The target was a DUF6036 domain-containing protein from Rhodospirillaceae.

Target sequence: MMLNREKIHHILRAAATLTGQASFVMVGSGAMILNARTLPATMMLTPEVDIYAPHADDVELVSEIIDGSLGRDSPFHARFGYFCDGVSPTTAILPAGWEARQKTHLTPDDIRVVCPENDDVALSKLCAWREKDIDWLKVAARSGLIRVEKMAERLTDLPIKAPALPVLLDRLASIKAATGR

Starting nanobody, numbered sequentially like the target: QVQLQESGGGLEQAGDSLRLSCAASGLTFSLFKMGWFRQAPGKEREFVAYITVATGSTYYTNSVKGRFTISRDNAKNTVYLQMNSLKPEDTAVYYCARGIFSGGGGGGYTARYWGQGTQVTVSS

Computed backbone of the complex, before any changes:
Amino acid sequence: MMLNREKIHHILRAAATLTGQASFVMVGSGAMILNARTLPATMMLTPEVDIYAPHADDVELVSEIIDGSLGRDSPFHARFGYFCDGVSPTTAILPAGWEARQKTHLTPDDIRVVCPENDDVALSKLCAWREKDIDWLKVAARSGLIRVEKMAERLTDLPIKAPALPVLLDRLASIKAATGR
Amino acid sequence: QVQLQESGGGLEQAGDSLRLSCAASGLTFSLFKMGWFRQAPGKEREFVAYITVATGSTYYTNSVKGRFTISRDNAKNTVYLQMNSLKPEDTAVYYCARGIFSGGGGGGYTARYWGQGTQVTVSS
């Protein structure tokens, strides 16, 4: 299923209505749809769209409500064919300092959404290293949407739960090689 | 306040079956993903199964697929784990969980609320 800005705006409108929140953080590959003006079509087919409401009185409960009502296999997903998972602020593995690089977007419905910038999204996927994450990373790197050199500079800023540095260096070298060098 | 209470654990032989129950209280049970995790001695707690809200879709870790079945009874606020063809490696404390979500960055599944746990021991 292909995801676009209008579907993301619909998700955020539903989340705001459901939770009374007007501000969200979006992690996962779906953040790239907001961060970039254009994407290769293959990057829009299976994006992860994961959100939390950072200013909620109970961030974890609000994320659970979002996940149950808008997430995978939710009533929203059954009706519309797309979804958005509610996650914990600690769910995505992101490097220290990502907040200083974050991208802020405002939807037509005046909903504020904060995303990690593209290289930080890519680091989260480098850590996950699922088959679909590898494919995503290769397409993003070939398209110039992520910068392997910036990712390399940030590896030591990843939290201790991230894969070991030698593993991440090997993975990153694999992605760099795939850019046709 | 969310409270989850597991029951039905015990000592079984390899090949036997066992059914775990989890009674849930607090917030409306039918709105939330419910699941089971387990923790073997000396190991980290691991995901076993969850069941979703709208469609009742089920997800299982690979080692239990085809042997374990998760189900829910919304009228009784209860989730079940039917464990068939038990193996010694199924020995663990089993935890009922609510609010199952993916770690996003490859951290696997986790949950927002946990029960106290019930011991399952499978001898060969």

All structures and binding changes were computational predictions, not laboratory measurements.

## Design 1

With G to I at position 103, in CDR3, predicted binding suffered. The glycine had only grazed target T91, and the variant had no reliable pose. A branched side chain may have crowded or stiffened this glycine-rich loop.

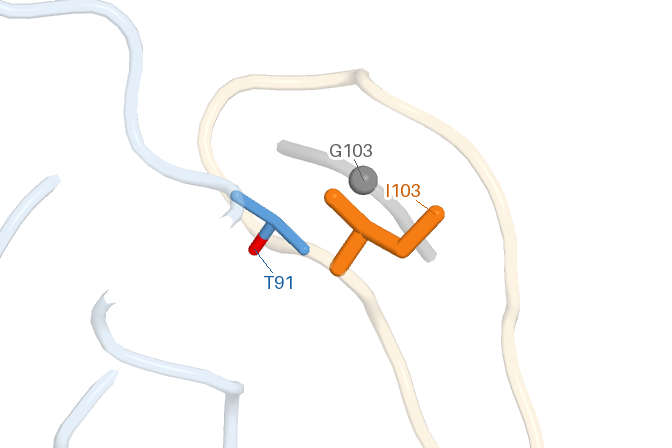
G to I at position 103 near target T91, with the old side chain gray, the new one orange and target residues blue. Each close-up shows one of several predicted models, with close polar atoms joined by dashes; the discussion ignores those that don't recur across predictions.

## Design 2

G to K at position 99, in CDR3, gave a worse predicted binder. The glycine backbone had hydrogen-bonded to target E64. Although lysine could in principle pair with that acid, no convincing complex emerged, suggesting little room for a side chain.

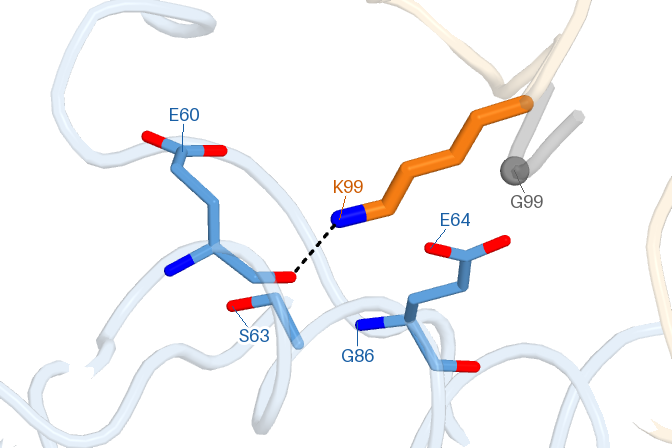
G to K at position 99, with target E60, S63, E64 and G86.

## Design 3

Three CDR3 swaps, R to Y at position 98, G to S at 104 and R to S at 112, brought a loss in predicted affinity. Binder R98 and R112 had formed salt bridges with target E64 and E60, respectively, while binder G104 only skimmed target T91. The variant could not be placed reliably. Removing positive charge that faced an acidic helix was a plausible cause, though no swap was isolated.

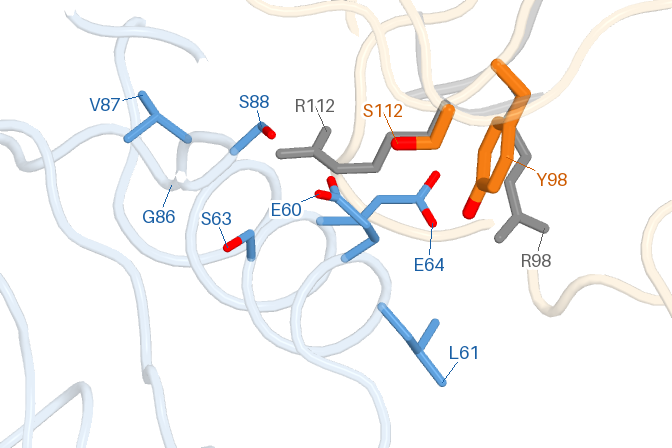
R to S at position 112 and R to Y at 98, overlaid on the earlier pose, with target E60, E64 and neighbors.

## Design 4

The variant with L to N at position 31, in CDR1, was predicted to outperform the incumbent, until then the starting nanobody, and replaced it. Leucine had hardly reached target G68, whereas the asparagine amide hydrogen-bonded to its backbone. The pose also shifted: binder F29 displaced F32 against target E64, and binder K33 bonded to the backbone of target R72. The gain may have owed as much to this rearrangement as to the amide.

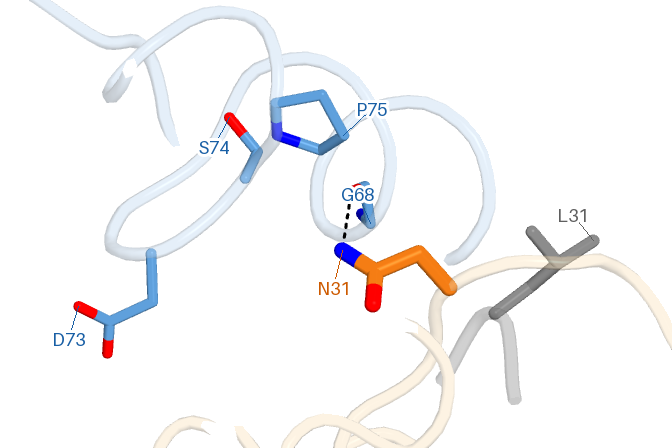
L to N at position 31, with target G68, D73, S74 and P75.

## Design 5

The variant with Y to R at position 113, in CDR3, was predicted to bind less strongly. Both residues merely brushed target E64, so the added charge yielded no salt bridge. Binder F29 lost its packing on target E64 and I65, suggesting an indirect effect.

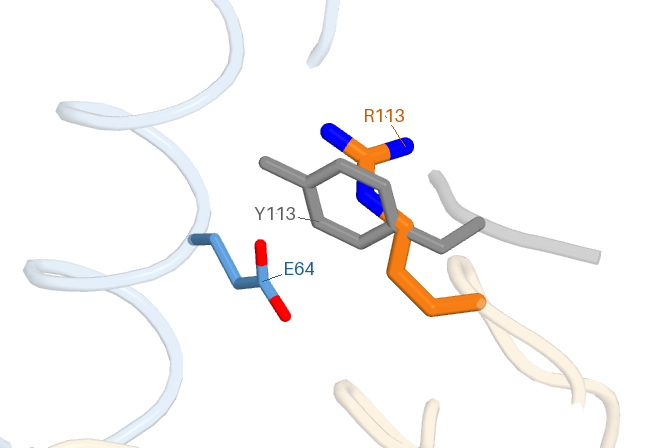
Y to R at position 113, with target E64.

## Design 6

Relative to the incumbent, K to R at position 33, in CDR1, was predicted to bind worse. Arginine kept lysine's salt bridge to target D67 and hydrogen bond to the target R72 backbone, and added a bridge to target D85. However, binder F29 left the helix and binder Y50 lost its bond to target D73. The bulkier group may have disturbed the surrounding fit.

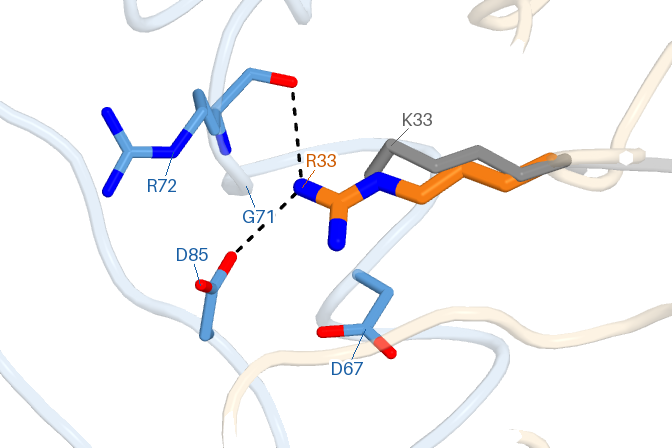
K to R at position 33, with target D67, G71, R72 and D85.

## Design 7

With Y to R at position 50 and T to V at 52, both in CDR2, plus G to Y at 105 in CDR3, predicted binding improved, and all three were carried forward. Binder R50 replaced a hydrogen bond to target D73 with a salt bridge, and V52 retained threonine's packing there. Binder Y105 rested on target I93, C127 and P163, a nonpolar patch suited to an aromatic ring. Elsewhere, binder N31 gained a hydrogen bond to target S69. The credit could not be divided among the swaps.

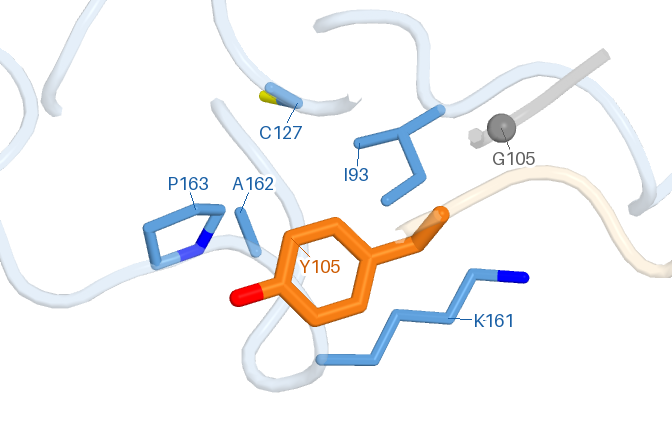
G to Y at position 105, with the old binder overlaid on the new pose and target I93, C127, K161, A162 and P163.

## Design 8

S to D at position 57, in CDR2, gave a far worse predicted binder. Serine had hydrogen-bonded to target D73, whereas aspartate set a negative charge beside it. Repulsion likely explained why neighboring binder V52 and T55 also lost their contacts with that residue.

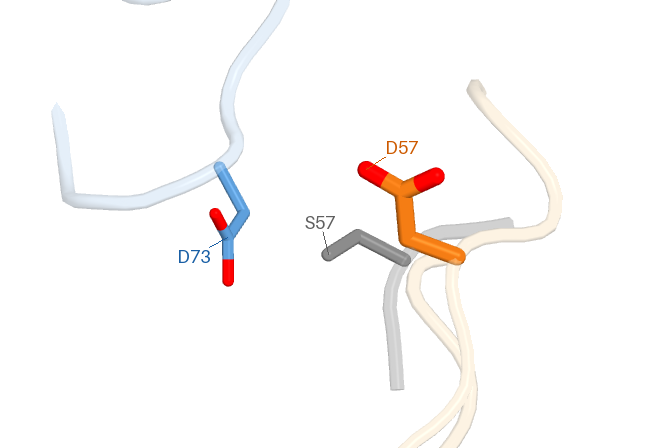
S to D at position 57, with target D73.

## Design 9

N to G at position 31 produced a large loss in predicted affinity. Asparagine had packed against target G68 and bonded to S69, while glycine scarcely reached G68. Contacts in CDR2 and CDR3 also disappeared, so a side chain here may have helped seat the whole nanobody.

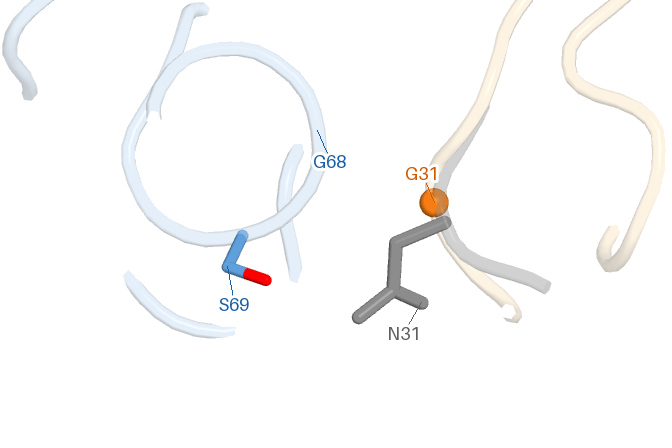
N to G at position 31, with target G68 and S69.

## Design 10

The variant with K to E at position 33, G to S at 103 and G to N at 104 was predicted to perform far below the incumbent. No dependable pose was found. The glycines had made only glancing contact with target T91, whereas the lysine had paired with target D67. Charge reversal there was the likeliest cause, although the loop swaps could have contributed.

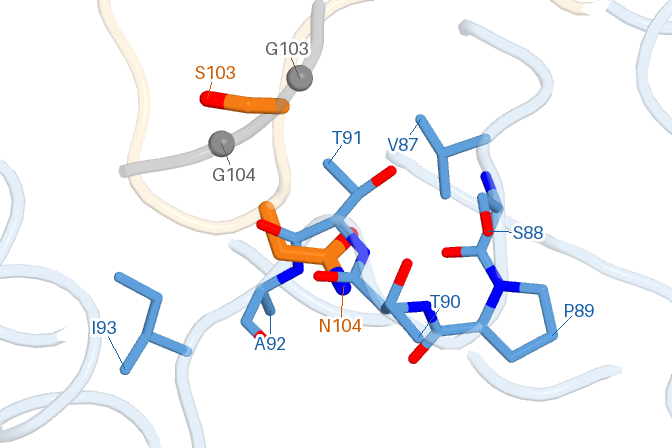
G to N at position 104 and G to S at 103, overlaid on the earlier pose, with target V87 through I93.

## Design 11

The variant with F to Q at position 101, in CDR3, was expected to bind about as strongly and was not retained. Phenylalanine had lain against target V87 and S88, while glutamine hydrogen-bonded to target D67 and the G86 backbone. These polar contacts apparently offset the lost packing and several losses elsewhere.

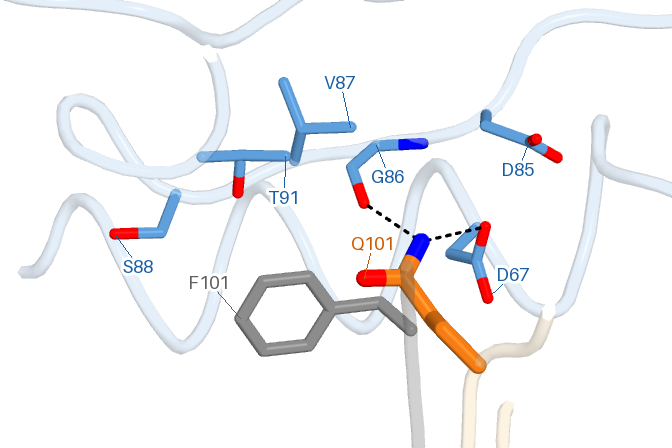
F to Q at position 101, with target D67, D85 through S88, and T91.

## Design 12

Relative to the incumbent, G to A at position 99 was predicted to bind far worse. Packing against target E64 replaced glycine's backbone hydrogen bond to it, and contacts in CDR1 and CDR2 were lost. Together with the lysine result, this suggested that even a methyl group hindered close approach or distorted the loop.

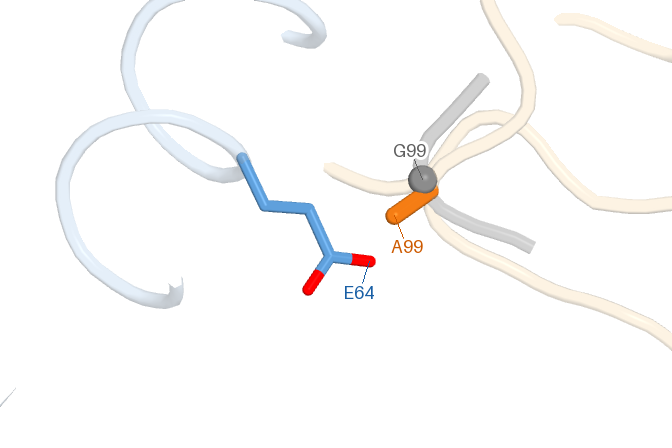
G to A at position 99, with target E64.

## Design 13

With N to V at position 31, V to N at 52 and Y to G at 105, predicted binding suffered greatly. Binder V31 still packed on target G68 but could not bond to S69, binder N52 barely met target D73, and glycine gave up tyrosine's nonpolar patch. Contacts weakened in all three loops, so no single swap could be blamed.

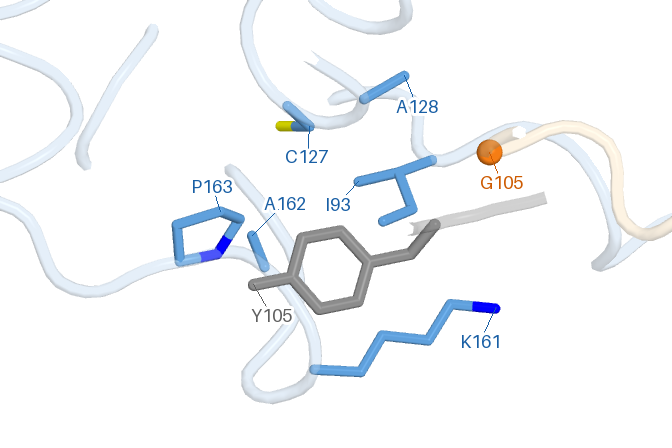
Y to G at position 105, with target I93, C127, A128 and K161 through P163.

## Design 14

N to L at position 31 gave essentially no change in predicted binding, and asparagine was kept. Leucine lost the bond to target S69 and only lightly touched the helix. The contacts did not explain this tolerance, but the advantage of asparagine in design 4 evidently depended on the surrounding sequence.

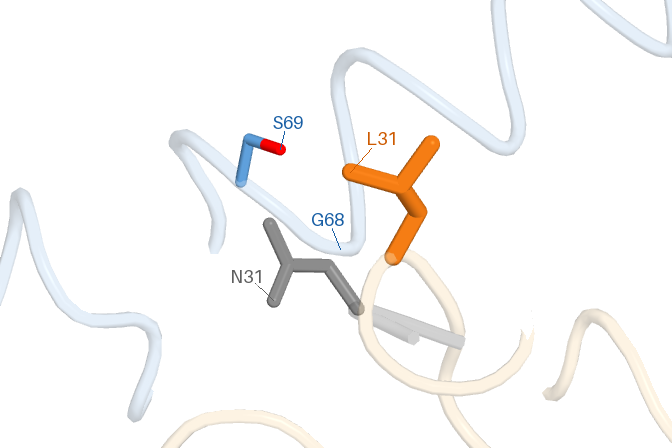
N to L at position 31, with target G68 and S69.

## Design 15

I to T at position 100, in CDR3, brought a gain in predicted affinity and was retained. Isoleucine had only grazed target D67, whereas threonine nestled against target S63, E64, D67 and G86. A smaller, polar side chain plausibly suited this acidic surface better. The pose shifted, bringing binder F32 onto target L61 and I65 while binder N31 lost its contacts with target G68 and S69.

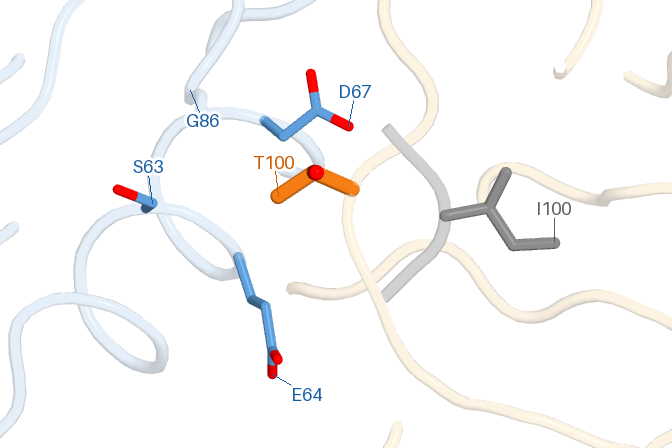
I to T at position 100, with target S63, E64, D67 and G86.

## Design 16

The variant with K to Y at position 33, S to L at 57 and G to S at 99 was predicted to perform far below the incumbent. It had no credible pose. The swaps removed the charge paired with target D67, added bulk beside target D73 and introduced a side chain near target E64. Any of these could have been responsible.

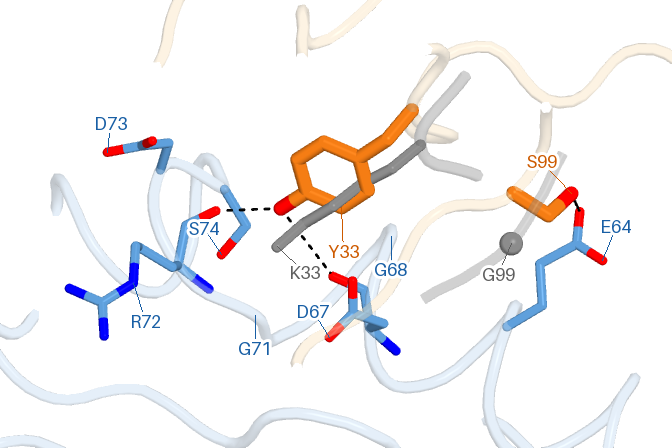
K to Y at position 33 and G to S at 99, with target E64, D67, G68 and G71 through S74.

## Final design

Design 15 was the best overall, with a confidently modelled interface and far better predicted binding than the start. It carried five swaps: L to N at position 31, Y to R at 50, T to V at 52, I to T at 100 and G to Y at 105.

Final sequence: QVQLQESGGGLEQAGDSLRLSCAASGLTFSNFKMGWFRQAPGKEREFVARIVVATGSTYYTNSVKGRFTISRDNAKNTVYLQMNSLKPEDTAVYYCARGTFSGGYGGGYTARYWGQGTQVTVSS

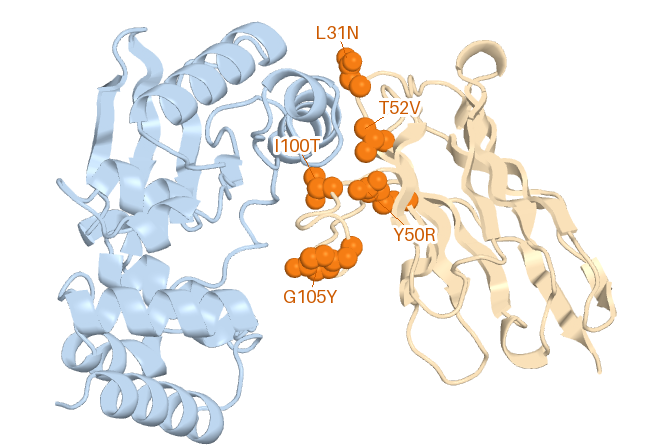
The final complex, with the target pale blue, the binder pale orange and side chains that differ from the start as orange spheres.

## What the target favored

The predictions favored positive side chains facing the target's acidic helix and neighboring loops. In the final model, binder K33 paired with target D67, R50 with target D73, R98 with target E64, and R112 with target D58 and E64. Binder F32 supplied aromatic packing on target L61 and I65, and the small, polar binder T100 fitted against the helix. Compact, uncharged binder residues V52, A54, T55 and S57 covered target D73 through P75. Binder position 101 accepted phenylalanine or glutamine, and position 31 asparagine or leucine. Binder N31 and Y105, although retained, were not among the final pose's main contacts.

The predictions disfavored a side chain at binder position 99, glycine at 31, an acid at 57 and bulk at 103. Every variant that replaced binder K33 fared worse, even with arginine, and added positive charge at 113 was also unfavorable. Charge appeared to help only where it reached an acidic partner without disturbing the surrounding fit.